User: Which surface of the target, an ABM domain-containing protein, does this 65-residue minibinder cover?

Target: MEKTIQHSVLIKIPEGRLEEFKQIATEVLKLVREKDTETLKYDWFLNSDQTECEIHEEYKSSEAIMKHVTNLGGTLQKLLTDFPSERFAVYGDPSPQLQEMLKGVGAKFYTFFQGLD

Starting binder: MMTREERRRERRRQIRHLLEIIRDLIEQIIEVVEEGGDDEEELERLLLELAFTIVLLQIVIRRAR

Here is the predicted structure of the unmutated complex.
């Protein structure tokens, strides 16, 4: 059984654009709910003054990540173009192919060290 | 923080990297097709990887700077 892959994204929300951000974030979550059967976690967290958002994601596999991105297509592109990420982090054992692709967008990779399970 | 010039160089490097992956994927797809195209599972996987990489490329291209 393939171990899951976790991903985190930090997005900064420019002043005056919070409602625009929330609108596209709602659309993204709806698409994940409707289309992504192998996306296990897709949680959005705002800091206290709502100037930053972290998205914490979990996927069954490297293929699931690729399907997620492809399924969301232009909507995901719009989110990350209009609200650029400050940080892409990937945790687990992504396939070599996925690693090479995500290097192209500056992702940082972390392999499991230890945990409660 | 990176300077403007450093960001422009990084963006170009990222675009080149992704384009090289796309080229390799296209070559692999051609090989599968030329070998009869009967491996539908392999072809589907390669097409998914290509679509994914194109989305990443579009994100990098559309970034300001």
């Amino acid at each position: 059984m393939e171990k899951t892959i976790q991903h985190s994204v930090l997005i900064k929300i420019p002043e005056g654009r919070l409602e625009e951000f929330k609108q596209i974030a709602t659309e993204v979550l709806k698409l994940v709910r409707e289309k992504d059967t192998e996306t296990l976690k897709y949680d959005w967290f705002l800091n206290s003054d709502q100037t930053e958002c972290e998205i914490h994601e979990e996927y069954k596999s490297s293929e699931a990540i690729m399907k997620h991105v492809t399924n969301l297509g232009g909507t995901l592109q719009k989110l990350l173009t209009d609200f650029p990420s400050e940080r892409f982090a990937v945790y687990g054992d992504p396939s070599p192919q996925l690693q090479e692709m995500l290097k192209g967008v500056g992702a940082k990779f972390y392999t499991f060290f230890q945990g409660l399970d | 923080m990176m300077t403007r010039e450093e960001r422009r160089r990084e963006r170009r490097r990222q675009i080149r990297h992704l384009l090289e992956i796309i080229r390799d994927l296209i070559e692999q797809i051609i090989e599968v097709v030329e070998e009869g195209g009967d491996d539908e599972e392999e072809l589907e996987r390669l097409l998914l990887e290509l679509a994914f990489t194109i989305v990443l490329l579009q994100i990098v291209i559309r970034r300001a700077r």

Model: It covers a largely helical patch with a hydrophobic middle, including target M66, V69, M101 and V105, and polar residues such as Q77 and E100 around it. The binder's first helix lies along target E100 to V105, while its second crosses the middle and reaches T81. The structures and binding outcomes here all come from computational prediction, not measurement.

User: What does Q14->R do?

Model: Binder Q14, in the first helix, rests against target G104 and V105. The change is a predicted gain, and this variant becomes the incumbent. Arginine keeps both neighbours, and elsewhere binder R63 meets target P84. Its positive charge may suit the end of the target helix, where backbone carbonyls tend to be exposed.

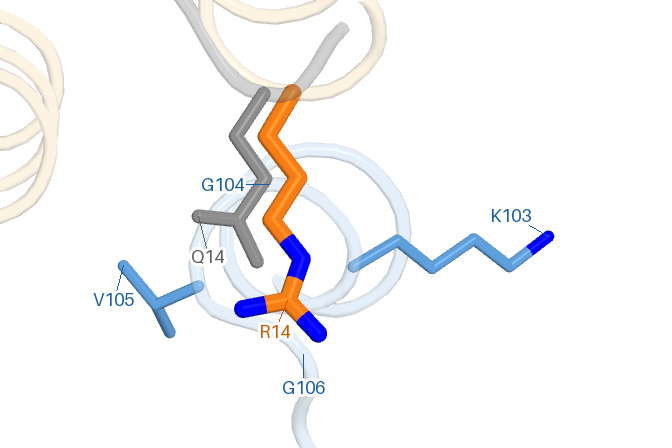
Q14->R beside target G104 and V105, with the old side chain gray, the new one orange and target residues blue. Each close-up shows one of several predicted models, with close polar atoms joined by dashes; a bond that most other predictions lack is treated as absent in the text.

User: And F52->V?

Model: Binder F52, in the second helix, touches target M66, V69, L98, M101 and L102. The variant is more likely to bind, by the model, so valine is carried forward. It retains M66, V69 and M101 but no longer reaches the leucines. Fewer contacts do not explain a gain, though the ring may have been too bulky for the helix to settle comfortably.

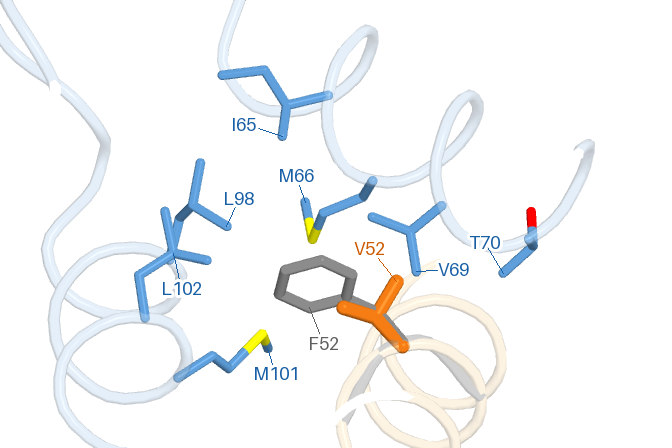
F52->V among target M66, V69, L98, M101 and L102.

User: What about Q58->I?

Model: Binder Q58, further along that helix, lies against target Q77. Predicted binding is about the same, and the incumbent stays. Isoleucine also touches Q77, while binder R62 loses its hydrogen bond to that residue. Position 58 does not appear to need an amide.

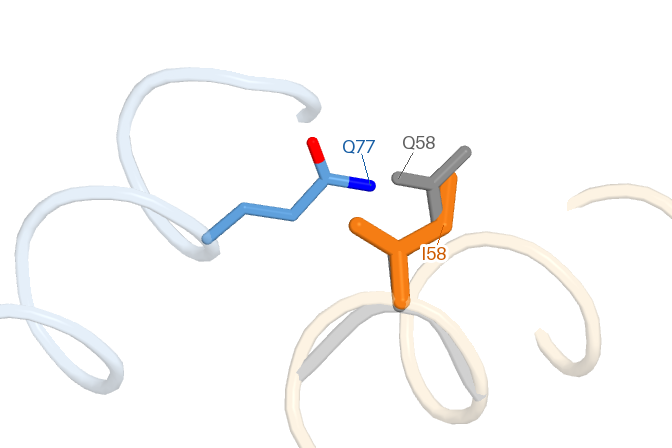
Q58->I next to target Q77.

User: How does L56->F fare?

Model: Binder L56 faces target M101 and V105 from the second helix. The model sees no real difference, so leucine remains. The ring adds target V69 and L102, but binder L18 loses touch with target M101, and these effects may cancel.

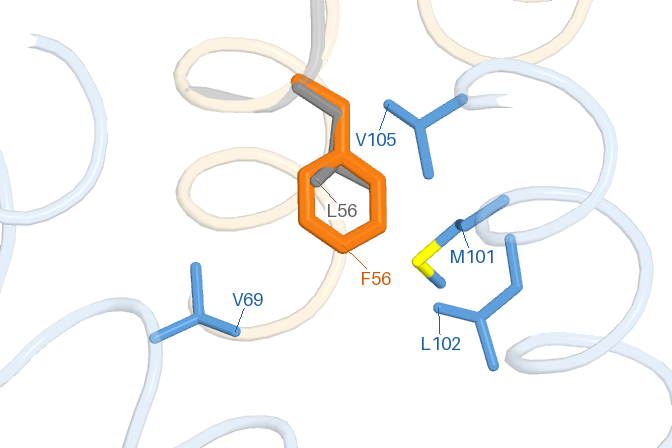
L56->F with target V69, M101, L102 and V105.

User: What happens with R14->E + E49->Q + R62->M?

Model: In the incumbent, binder R14 touches target G104. On the second helix, E49 meets target M66, Q97 and M101, while R62 hydrogen-bonds to target Q77 and touches T81. Together the changes are expected to reduce affinity, and none is kept. The new side chains have the same neighbours, except that methionine loses the bond to Q77. Reversing the charge at 14 is a plausible cause, but this variant cannot separate the three.

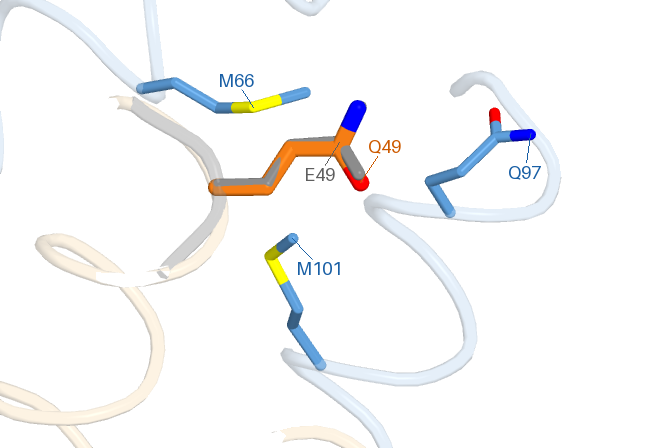
E49->Q, one of the combined changes, near target M66, Q97 and M101.

User: And A51->L + L56->W + Q58->H?

Model: All are in the binder's second helix: A51 grazes target T70, L56 touches target M101 and V105, and Q58 meets target Q77. The result is a large predicted loss, so the incumbent stands. Leucine still only brushes T70. Tryptophan keeps V105 and trades M101 for target V69, L80 and L102. Histidine hydrogen-bonds to Q77, while binder R62 stops doing so. The bulky tryptophan might disturb the fit, though no single change can be blamed.

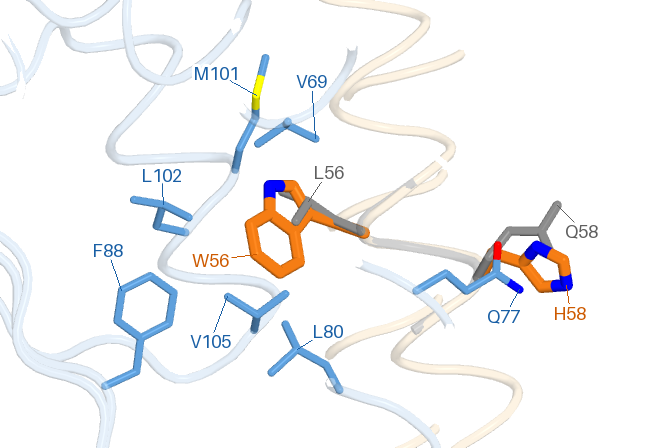
L56->W + Q58->H amid target V69, Q77, L80, M101, L102 and V105.

User: What about H17->N + A51->Q + L56->F?

Model: Binder H17, in the first helix, hydrogen-bonds to target E100, including its backbone, and touches target K103. Binder A51 and L56 sit as before, by target T70 and by M101 and V105. By the model, this variant is far less likely to bind, and it is dropped. Asparagine makes no lasting contact, glutamine rests on T70, and phenylalanine repeats its earlier contact gains and loss. Since L56->F alone is neutral, losing the histidine's bonds is the likeliest explanation, although A51->Q or the combination could contribute.

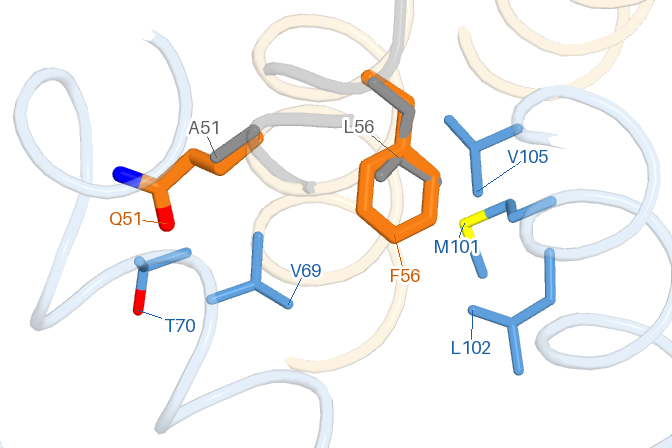
A51->Q + L56->F near target V69, T70, M101, L102 and V105.

User: What does V55->Q do?

Model: Binder V55, in the second helix, touches target V69. Expected affinity holds about level, and valine stays. Glutamine keeps that contact without finding another, while binder E49 slips off target M101.

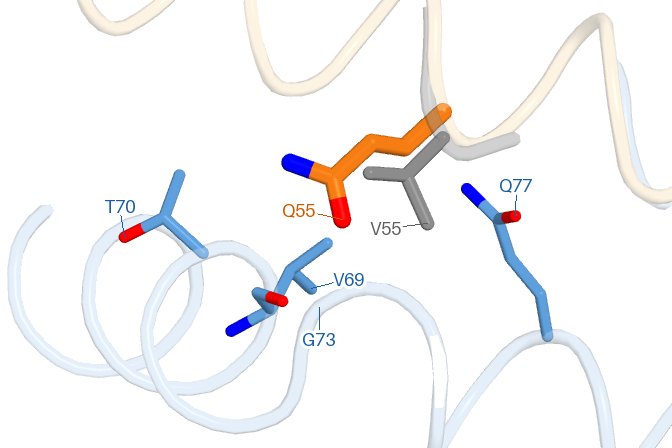
V55->Q beside target V69, T70, G73 and Q77.

User: And V55->Y?

Model: This replaces the same valine against target V69. The prediction is again a tie, leaving the incumbent in place. Tyrosine extends to target G73 and Q77, and binder R14 picks up target V105. However, binder L48 and E49 lose target K67 and M101 respectively, which may offset the added reach.

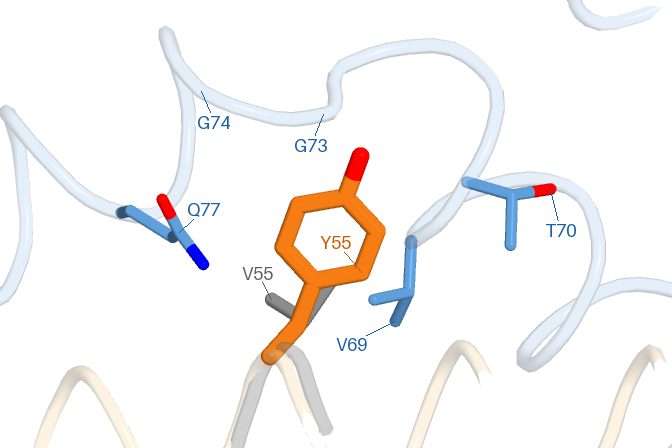
V55->Y with target V69, G73 and Q77.

User: What does E49->Q do alone?

Model: Binder E49 lies against target M66, Q97 and M101. The change is predicted to be neutral and is not adopted. Glutamine keeps Q97 and M101, and binder R14 gains target V105. The charge at 49 seems dispensable, which points to R14->E or R62->M in the earlier combination.

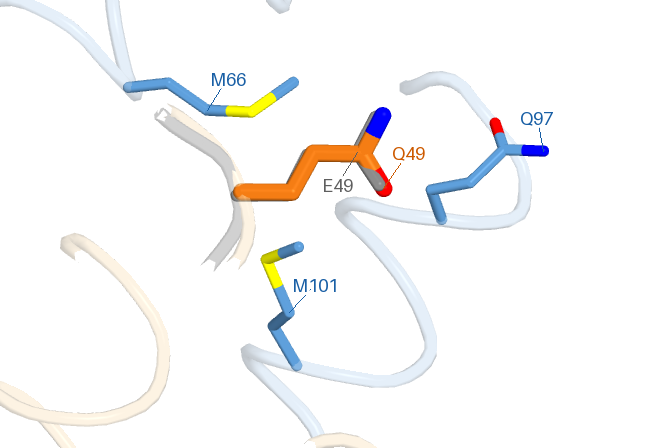
E49->Q beside target M66, Q97 and M101.

User: How about V55->F + R62->S + R63->I?

Model: Binder V55 touches target V69, R62 bonds to target Q77 and meets T81, and R63, just past the second helix, touches target P84. This set is expected to enhance affinity, and all three changes enter the incumbent. Phenylalanine spans target V69, L76, Q77 and L80. Serine keeps only T81, and isoleucine has no stable partner. Binder R14 gains target V105 and binder L56 gains target L102, while binder E49 loses target M101.

The ring's contact with the two leucines, which neither glutamine nor tyrosine makes, could explain the gain. No variant isolates it, so the credit belongs to the set.

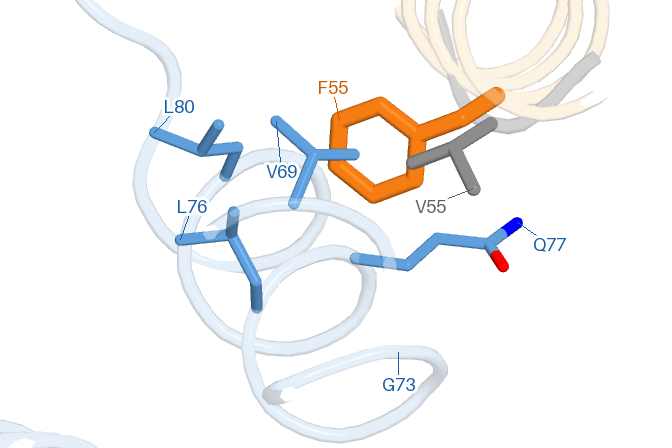
V55->F among target V69, L76, Q77 and L80.

User: What does E20->K do?

Model: Binder E20, in the first helix, has no persistent contact with the target. Predicted binding hardly moves, so glutamate stays. Lysine finds no partner either, probably leaving the reversed charge too distant to matter.

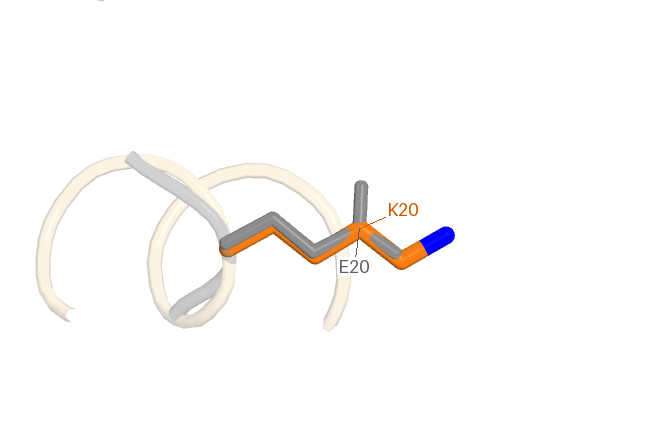
E20->K, with no target residue close enough to draw.

User: And R14->M?

Model: Binder R14 now lies against target G104 and V105. Replacing it brings a predicted loss, and arginine is retained. Methionine touches the same pair, so the contacts do not explain the difference. Arginine outperforms both glutamine and methionine, suggesting that positive charge helps, and the combination containing glutamate is consistent with that.

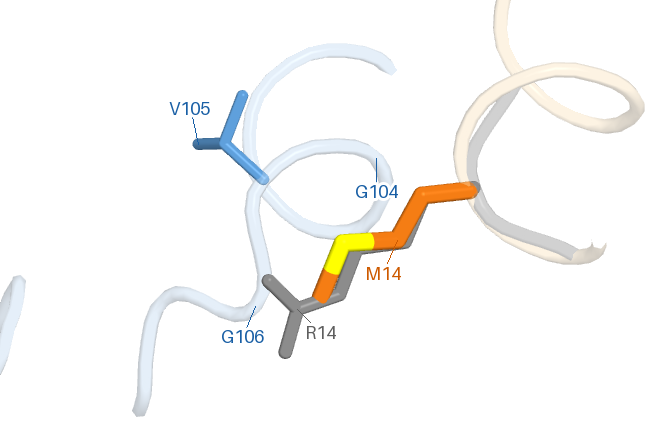
R14->M near target G104, V105 and G106.

User: What about E40->R?

Model: Binder E40 sits early in the second helix, clear of the target. Modelled affinity is essentially unchanged, as is the incumbent. Arginine also stays out of contact, presumably facing solvent.

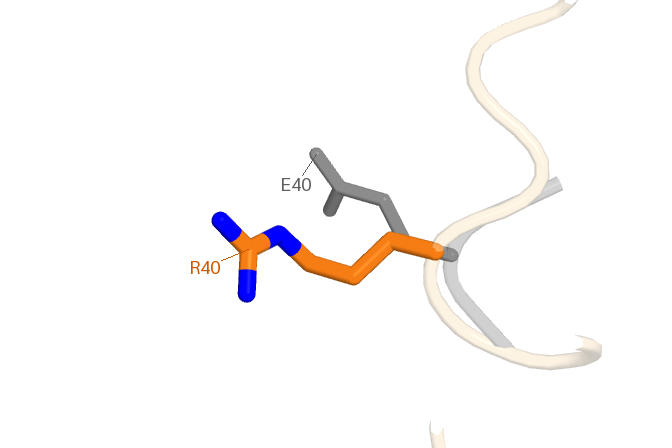
E40->R, with no target residue within drawing range.

User: How does L18->E fare?

Model: Binder L18, in the first helix, rests on target G104. The model makes this variant less likely to bind, so leucine stays. Glutamate hydrogen-bonds to the G104 backbone, and binder R14 loses target V105. The new bond probably fails to repay the cost of drawing a negative charge out of water beside the helix end.

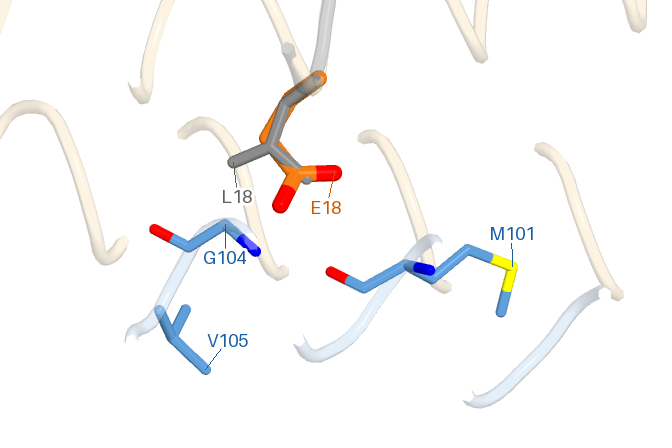
L18->E beside target M101, G104 and V105.

User: And E20->R?

Model: Binder E20 still has no regular partner on the target. There is neither a predicted gain nor a loss, and the change is not kept. Arginine, like lysine, forms no lasting contact, suggesting that this position tolerates either charge.

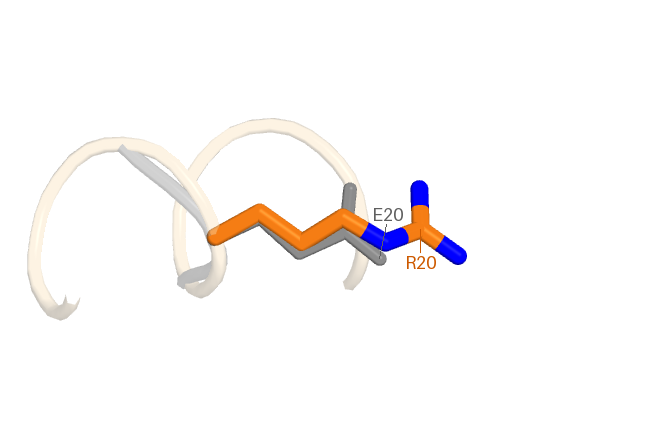
E20->R, with no target residue near enough to show.

User: Which design comes out best, and what does this target want?

Model: The best carries Q14->R + F52->V + V55->F + R62->S + R63->I. It shows a large predicted gain over the start, and its interface is modelled with confidence.

Final binder: MMTREERRRERRRRIRHLLEIIRDLIEQIIEVVEEGGDDEEELERLLLELAVTIFLLQIVISIAR

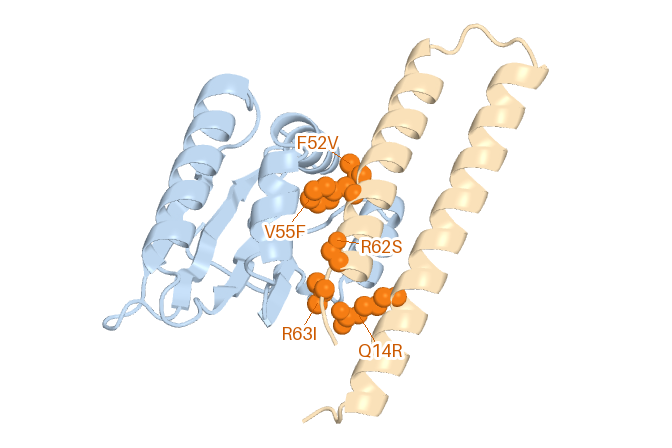
The final complex, with the target pale blue, the binder pale orange and side chains that differ from the start as orange spheres.

On the binder's second helix, the predictions favor hydrophobic side chains sized to their sites. That means a small valine at 52 against target M66, V69 and M101, and leucine at 56 against target M101, L102 and V105, where phenylalanine offers no advantage. They also favor phenylalanine at 55, reaching target L76 and L80, at least alongside binder S62 and I63.

On the first helix, they favor arginine at 14 and leucine at 18 by target G104, and probably histidine at 17 bonding to target E100. Binder I21, L48, I59 and V60 also line the interface, but their preferences are untested. The single changes tried at 20, 40, 49 and 58 make little difference.

The predictions argue against giving up the positive charge at 14 or placing an acid at 18. Less certainly, because those changes come in combinations, they also disfavor tryptophan at 56 and losing the hydrogen bonding at 17.